Researcher: What surface of the target does this minibinder cover? The target is a TonB C-terminal domain-containing protein from Bacteroidota.

Target sequence: MKTIPGKCTTLHAVCSVPDSTIESRLNNEVDFIKDKPKYKDKGMINIIINCKGEAVQCKVVNKSKSPILDEQVLNVFKSLTSWKPGRLNDNDVDSMKLWSYEVKDGKITLR

Starting binder, 89 residues: MKLTITIKDGEIILKGEDKRGNPPLVIDTDLDKFKDQDYSKEFILKAPLDSVTQILKNRGYSDKEIEEILNNALKDPDDEEGITFKVEQ

Structure prediction before any mutation:
Amino acid sequence: MKTIPGKCTTLHAVCSVPDSTIESRLNNEVDFIKDKPKYKDKGMINIIINCKGEAVQCKVVNKSKSPILDEQVLNVFKSLTSWKPGRLNDNDVDSMKLWSYEVKDGKITLR
Amino acid sequence: MKLTITIKDGEIILKGEDKRGNPPLVIDTDLDKFKDQDYSKEFILKAPLDSVTQILKNRGYSDKEIEEILNNALKDPDDEEGITFKVEQ
Repeated sequence: MKTIPGKCTTLHAVCSVPDSTIESRLNNEVDFIKDKPKYKDKGMINIIINCKGEAVQCKVVNKSKSPILDEQVLNVFKSLTSWKPGRLNDNDVDSMKLWSYEVKDGKITLR
Repeated sequence: MKLTITIKDGEIILKGEDKRGNPPLVIDTDLDKFKDQDYSKEFILKAPLDSVTQILKNRGYSDKEIEEILNNALKDPDDEEGITFKVEQ
């Protein structure tokens, strides 16, 4: 369905990998949290996606207590590909996407 | 470039209309991303504003031009949460 001209609609940049799959990958690939059921932490990852659907920056924007956790989480997000750019009406735009995560009870949860 | 800041209904939206023939920029996230973080109000805007800065650098804007764009946007934000009143450039 085409966007009606003159209507202001905003769509986020979208990775082909859904957030639930990213969360599963974090729990499978971040070795730091394994066997640490009492460890509590949090962090945030930011990705800038240009109007061509390219991830041009991926970085930690709220550091956790551990540089090792930061690095392992960041590596998962850096592996994401196949982005659709953000849109404003019918125009592809430069944008960002932000995730917040929490480490608790031996698990990583995304927001 | 004209950059506008809207913080309403739990959303943070920055929209940039560029006059140099570049595409627009739109940064849209929500305050819930910060719910369980130890953050200040200045931190909430840091990632969005840093993203605008990086996008504008990639478009060839100088540091001085970027500072002016951000300062102008912060003069008249549409901010129900009062977050932009405490941001320093």

Modeller: The surface is mostly beta strands. The binder's third strand pairs with the target backbone at Asp94, its first helix lies across target Asn46, Ile48, Val61 and Met96, and the loop between them reaches target Lys42, Met44, Leu98 and Arg111. All structures and outcomes here are computed, with nothing measured experimentally.

Researcher: Each trial alters the best design so far, the template. What happens with Phe34 to Met and Asn58 to Lys?

Modeller: The variant ranks far lower than the start. Phe34, in the binder's loop, rests against target Met44 and Leu98, while Asn58, in the helix, only grazes target Val56. The variant cannot be placed reliably, so its contacts are unknown. Losing the aromatic ring is a plausible cause, but neither substitution is isolated.

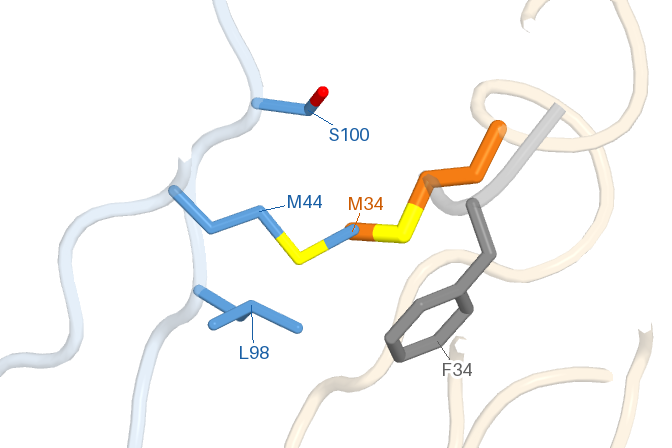
Phe34 to Met near target Met44, Leu98 and Ser100, with the old side chain gray, the new one orange and target residues blue. Here and below, any dashes link polar atoms that lie close in one sampled model; the description keeps to bonds found in a majority of the models.

Researcher: What about Ala47 to Lys with Ser51 to Glu, both in the helix?

Modeller: They are predicted to destabilize the complex greatly. Ala47 touches target Val61, and Ser51 hydrogen-bonds to target Asn46 beside Ile48 and Met96. No dependable arrangement emerges afterward, perhaps because long, charged side chains fit poorly against this largely nonpolar patch.

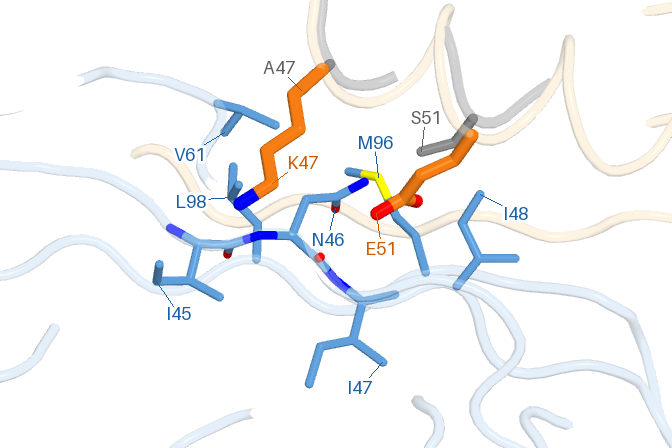
Ser51 to Glu and Ala47 to Lys, overlaid on the template's pose near target Asn46, Ile48, Val61 and Met96.

Researcher: And Ser51 to Glu paired with Pro24 to Ile?

Modeller: This also ranks far lower. Pro24, in the pairing strand, contacts target Val93 and shares a backbone hydrogen bond with target Asp94. The variant's placement is again uncertain, and suspicion falls on the recurring glutamate.

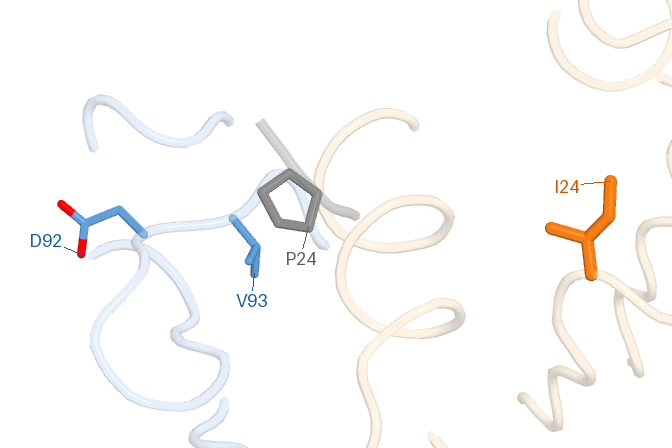
Pro24 to Ile, overlaid on the template's pose beside target Asp92 and Val93.

Researcher: How do Glu11 to His and Phe43 to Ser fare?

Modeller: The design ranks higher and becomes the template. Binder position 11, in the second strand, has no consistent target contact either way. In the helix, Phe43 leans on target Val61 and Asn62, whereas Ser43 makes a backbone hydrogen bond with Asn62. Binder Tyr39 also gains contact with target Lys42, though some packing on target Met96 goes. The smaller residue may let the neighboring loop settle differently, but the credit belongs to the pair.

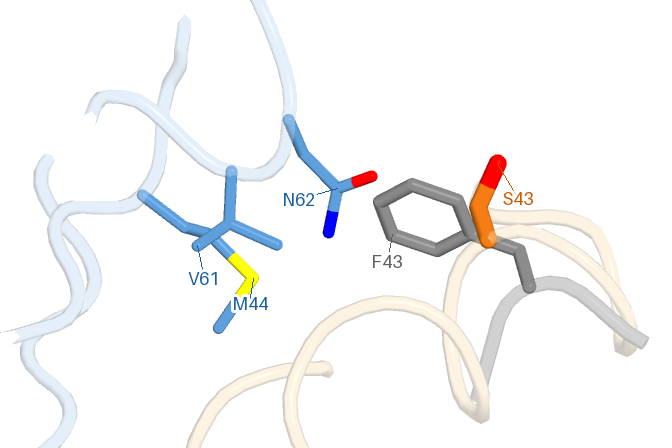
Phe43 to Ser with target Met44, Val61 and Asn62.

Researcher: What do Ser51 to Asn and Arg59 to Lys do in the helix?

Modeller: They are predicted to be harmful. Asn51 keeps the hydrogen bond to target Asn46 and the surrounding packing, and Lys59 keeps the salt bridge to target Asp94. Some loop contacts shift, but the contacts offer no clear explanation.

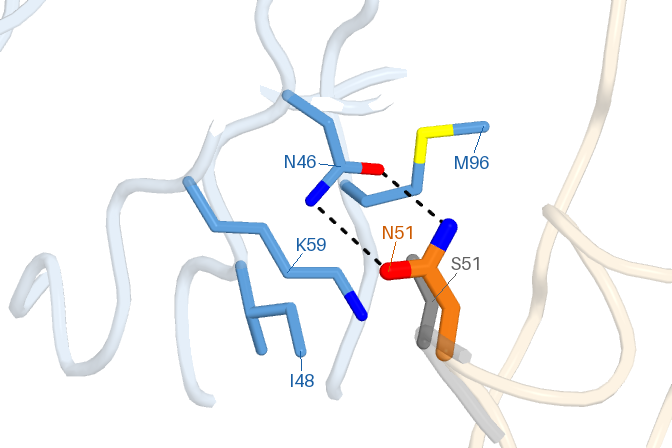
Ser51 to Asn among target Asn46, Ile48, Lys59 and Met96.

Researcher: In the loop, what about Lys33 to Ile with Phe34 to Ser?

Modeller: That ranks lower. Ile33 still touches target Leu98 but lacks lysine's hydrogen bonds with target Ser100 and Arg111. Ser34 only brushes target Met44 and Leu98, and is probably too small and polar to cover them as the ring does.

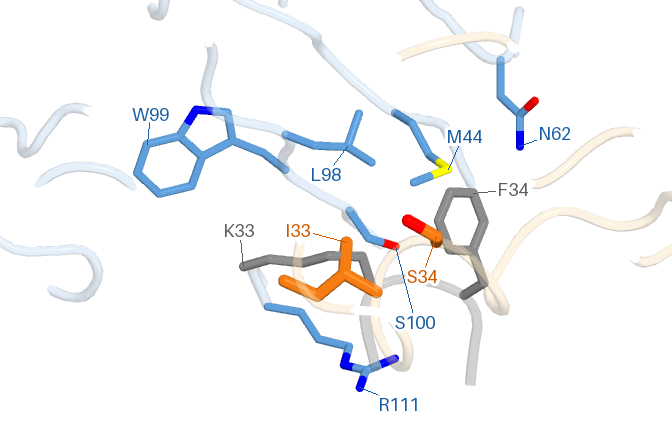
Lys33 to Ile and Phe34 to Ser near target Met44, Leu98, Ser100 and Arg111.

Researcher: And Ile27 to Leu alone?

Modeller: It is predicted to stabilize the complex and is carried forward. Both side chains lie against target Ser95 and Met96, but with leucine, binder Asp28 reaches target His12, binder Pro48 meets target Met96, and binder Asp38 gains a backbone hydrogen bond with target Lys42. Moving the branch point away from the strand's backbone may ease the surrounding fit.

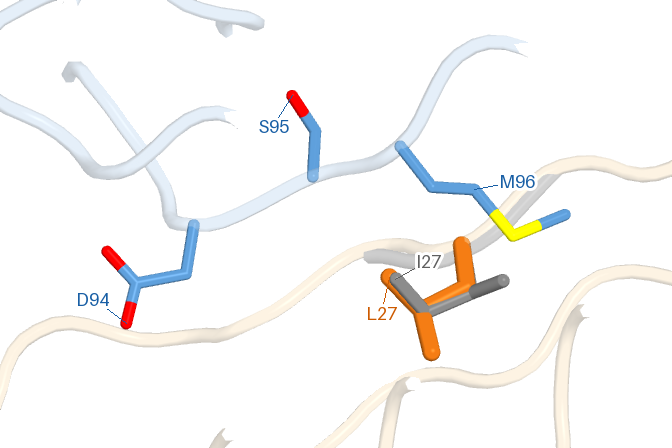
Ile27 to Leu beside target Asp94, Ser95 and Met96.

Researcher: What comes of Lys35 to Phe with Ser51 to Glu?

Modeller: The pair is predicted to be very harmful, and no trustworthy pose results. Lys35, in the loop, has no stable target contact to lose, while Ser51 bonds to target Asn46. Every variant carrying Glu51 falls sharply, suggesting that this site cannot accommodate its length and charge, although it never appears alone.

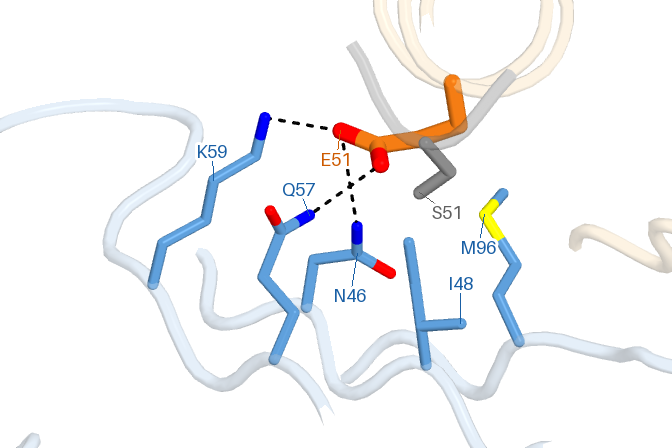
Ser51 to Glu with target Asn46, Ile48, Gln57, Lys59 and Met96.

Researcher: How about Leu25 to Lys, in the pairing strand?

Modeller: It ranks far lower. Leu25 sits against target Asp94, so lysine might seem to offer a salt bridge, yet the binder no longer has a reliable placement. Leucine's nonpolar bulk may be needed to seat the strand or support the binder's fold.

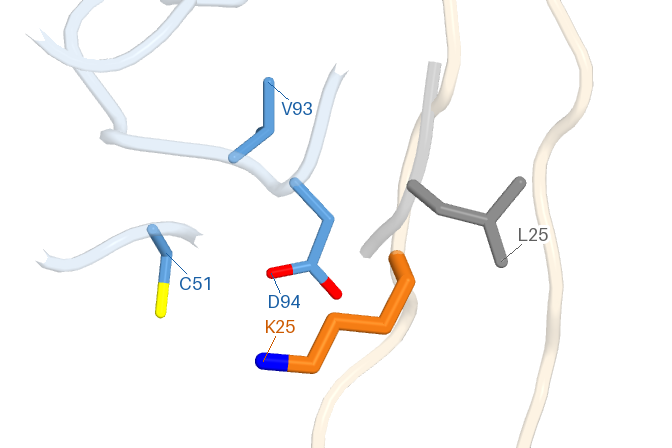
Leu25 to Lys near target Cys51, Val93 and Asp94.

Researcher: And Leu25 to Met, together with Gln54 to Leu?

Modeller: These are predicted to be harmless, ranking about level, so the template stays. Met25 preserves the contact with target Asp94, consistent with a need for nonpolar character. In the helix, Leu54 still touches target Ile48 and Gln57, giving up glutamine's hydrogen bond to the latter at no evident net cost.

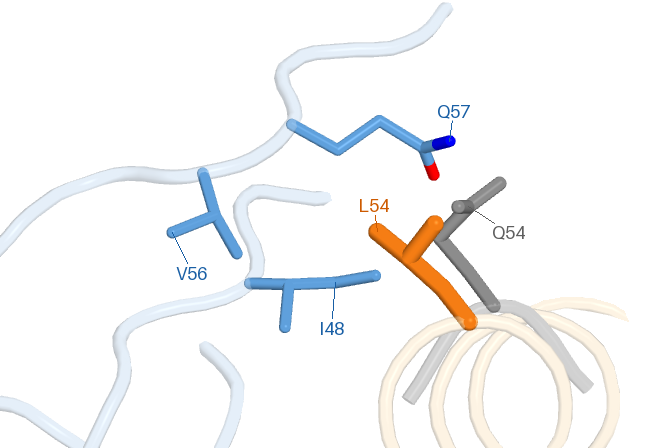
Gln54 to Leu beside target Ile48, Val56 and Gln57.

Researcher: What follows from Lys15 to Ile and Ile55 to Val?

Modeller: They are predicted to destabilize the complex severely. Binder position 15, in the second strand, goes from no consistent contact to grazing target Cys8. In the helix, Ile55 spans target Ile48 and Asp94, but the shorter valine reaches only Asp94. That lost hydrophobic contact may matter, though the strand substitution could contribute.

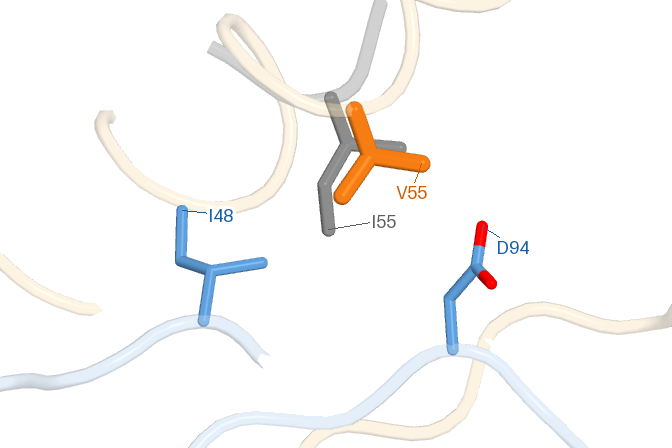
Ile55 to Val with target Ile48 and Asp94.

Researcher: What about Leu27 to Phe plus Ala47 to Phe?

Modeller: The variant ranks lower. Both rings keep the old contacts, with Phe27 adding target Asp94 and Phe47 adding target Asn46. However, binder Asp38 and Tyr39 let go of target Lys42. The added bulk may shift the binder enough to disturb its loop.

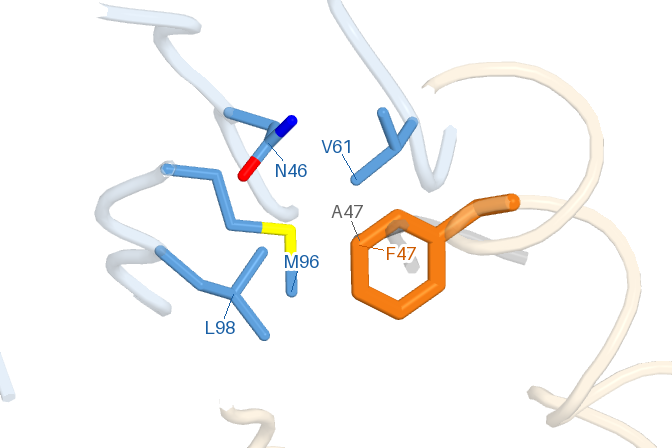
Ala47 to Phe among target Asn46, Val61, Met96 and Leu98.

Researcher: And Thr29 to Leu with Lys35 to Ser?

Modeller: This trial ranks far lower. In the strand, Leu29 presses on target Met96 and Leu98, which threonine hardly reaches, and Ser35 gains a hydrogen bond to target Arg111. Meanwhile the loop rearranges, with binder Asp38 and Tyr39 again losing target Lys42. That may offset the gains, but does not clearly explain so large a drop.

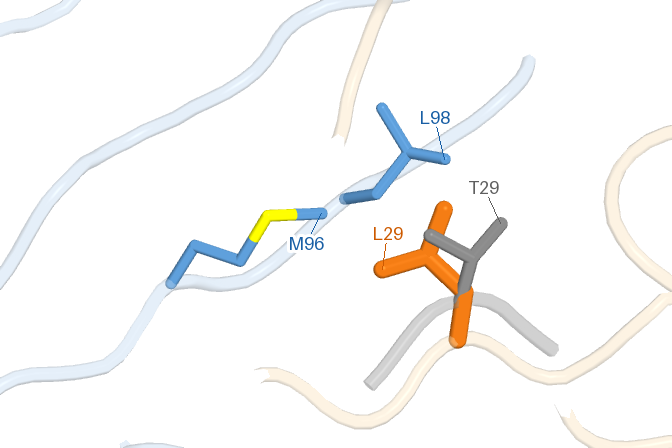
Thr29 to Leu beside target Met96 and Leu98.

Researcher: How do Pro24 to Phe and Asn58 to Arg compare with the template?

Modeller: They are predicted to be helpful, and both join it. Phe24 keeps the backbone bond to target Asp94 while losing proline's contact with target Val93. Arg58 lies against target Val56 and hydrogen-bonds to its backbone, where asparagine only skims that residue. Arginine's reach is a plausible reason, though its effect is not separated from the phenylalanine's.

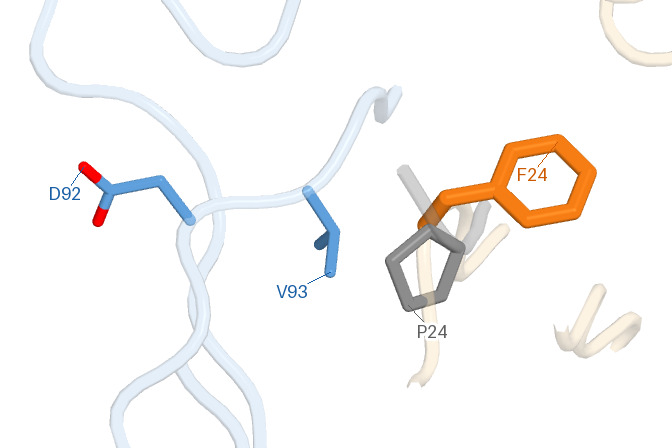
Pro24 to Phe near target Asp92 and Val93.

Researcher: What does Asp36 to Ser do in the loop?

Modeller: It ranks about the same and is not kept. The salt bridge with target Arg111 disappears and serine finds no lasting partner, while binder Lys33 gains a hydrogen bond to that arginine's backbone. The bridge appears dispensable.

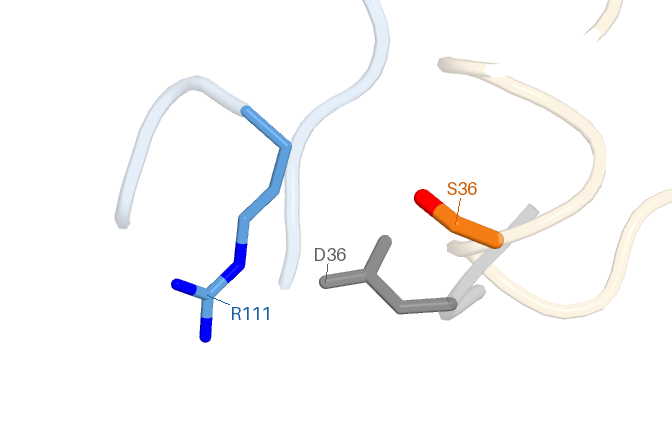
Asp36 to Ser with target Arg111.

Researcher: And Asp36 to Trp?

Modeller: That is predicted to be highly harmful. Tryptophan trades the salt bridge for packing against target Ser100, Tyr101, Glu102 and Arg111, and the backbone bond with target Asp94 moves from binder Phe24 to Leu25. Since serine is tolerated, the likelier problem is bulk displacing the binder, rather than lost charge.

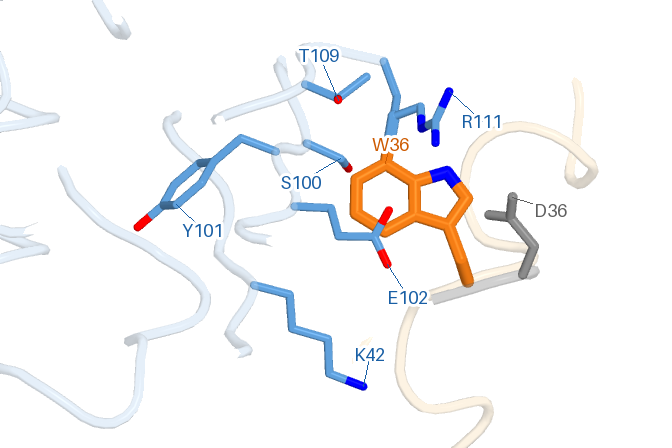
Asp36 to Trp near target Ser100, Tyr101, Glu102 and Arg111.

Researcher: In the helix, what about Lys46 to Ala and Arg59 to Val?

Modeller: Together they rank far lower. Lys46 hydrogen-bonds to target Asn62, and Arg59 forms a salt bridge with target Asp94. The variant's position is unresolved, but short nonpolar side chains can supply neither interaction. Either loss, or both, could be responsible.

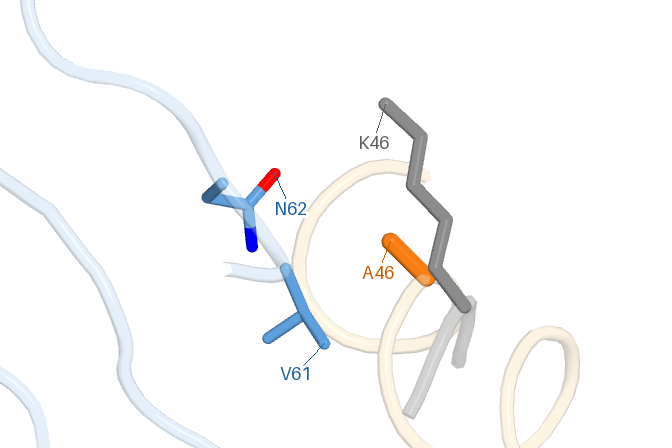
Lys46 to Ala beside target Val61 and Asn62.

Researcher: What is the effect of Lys33 to Tyr?

Modeller: It is predicted to destabilize the complex greatly. Lysine lies along target Arg111, whereas tyrosine settles on target Leu98. Binder Phe34 then loses target Leu98 and Trp99, and binder Leu27 loses target Ser95. The new ring may compete with its neighbor for the same surface.

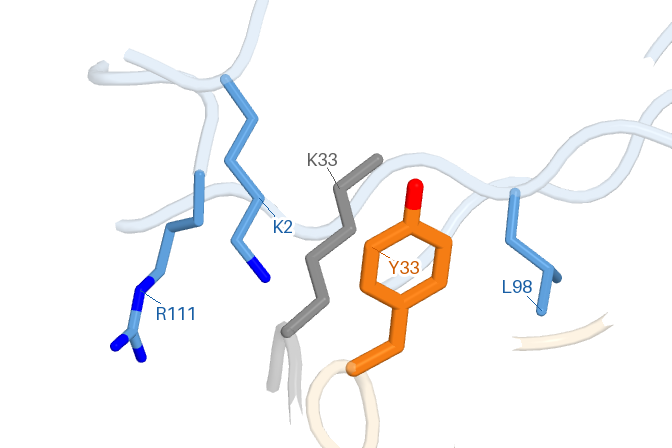
Lys33 to Tyr with target Lys2, Leu98 and Arg111.

Researcher: And Phe24 to Leu with Tyr39 to Ser?

Modeller: The pair ranks lower. Leu24 retains the backbone bond to target Asp94. In the loop, Tyr39 covers target Lys42, Met44 and Asn62 and hydrogen-bonds to the backbone of target Gly43, while serine scarcely reaches Asn62. Removing that ring seems the likelier cause.

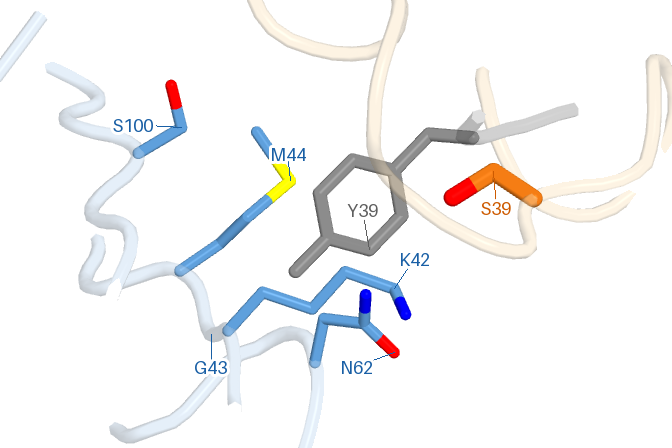
Tyr39 to Ser near target Lys42, Gly43, Met44 and Asn62.

Researcher: Which design is best overall?

Modeller: The one carrying Glu11 to His, Pro24 to Phe, Ile27 to Leu, Phe43 to Ser and Asn58 to Arg. It ranks far higher than the start, and its interface is predicted with confidence.

Final binder: MKLTITIKDGHIILKGEDKRGNPFLVLDTDLDKFKDQDYSKESILKAPLDSVTQILKRRGYSDKEIEEILNNALKDPDDEEGITFKVEQ

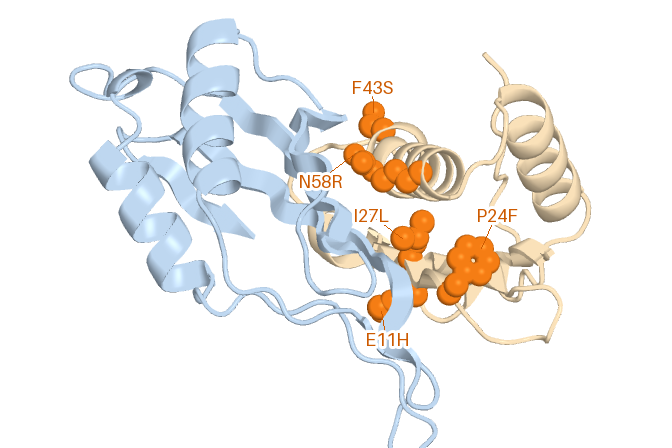
The whole final complex, with the target pale blue, the binder pale orange and side chains that differ from the start as orange spheres.

Researcher: What does this target want from a binder?

Modeller: The predictions favor a paired strand, a close-fitting helix and an aromatic loop, though much of the evidence comes from double substitutions. In the strand, binder positions 24 and 26 bond through their backbones to target Asp94, with leucine or methionine at 25 and leucine at 27, against target Met96.

In the helix, they favor small residues, Ala47 and Ser51, facing target Asn46 and Met96, and Ile55 reaching target Ile48. Long basic side chains surround these: binder Lys46, Arg58 and Arg59 meet target Asn62, Val56 and Asp94, respectively. In the loop, they favor the rings of Phe34 and Tyr39 around target Met44, with Lys33 beside target Arg111.

They argue against lysine at binder position 25, glutamate at 51, large rings at 33 or 36, and probably bulk at 47 or shorter side chains at 34, 39 and 55. A side chain that adds contacts can still lower the ranking, so each is best judged by what happens across the whole predicted interface.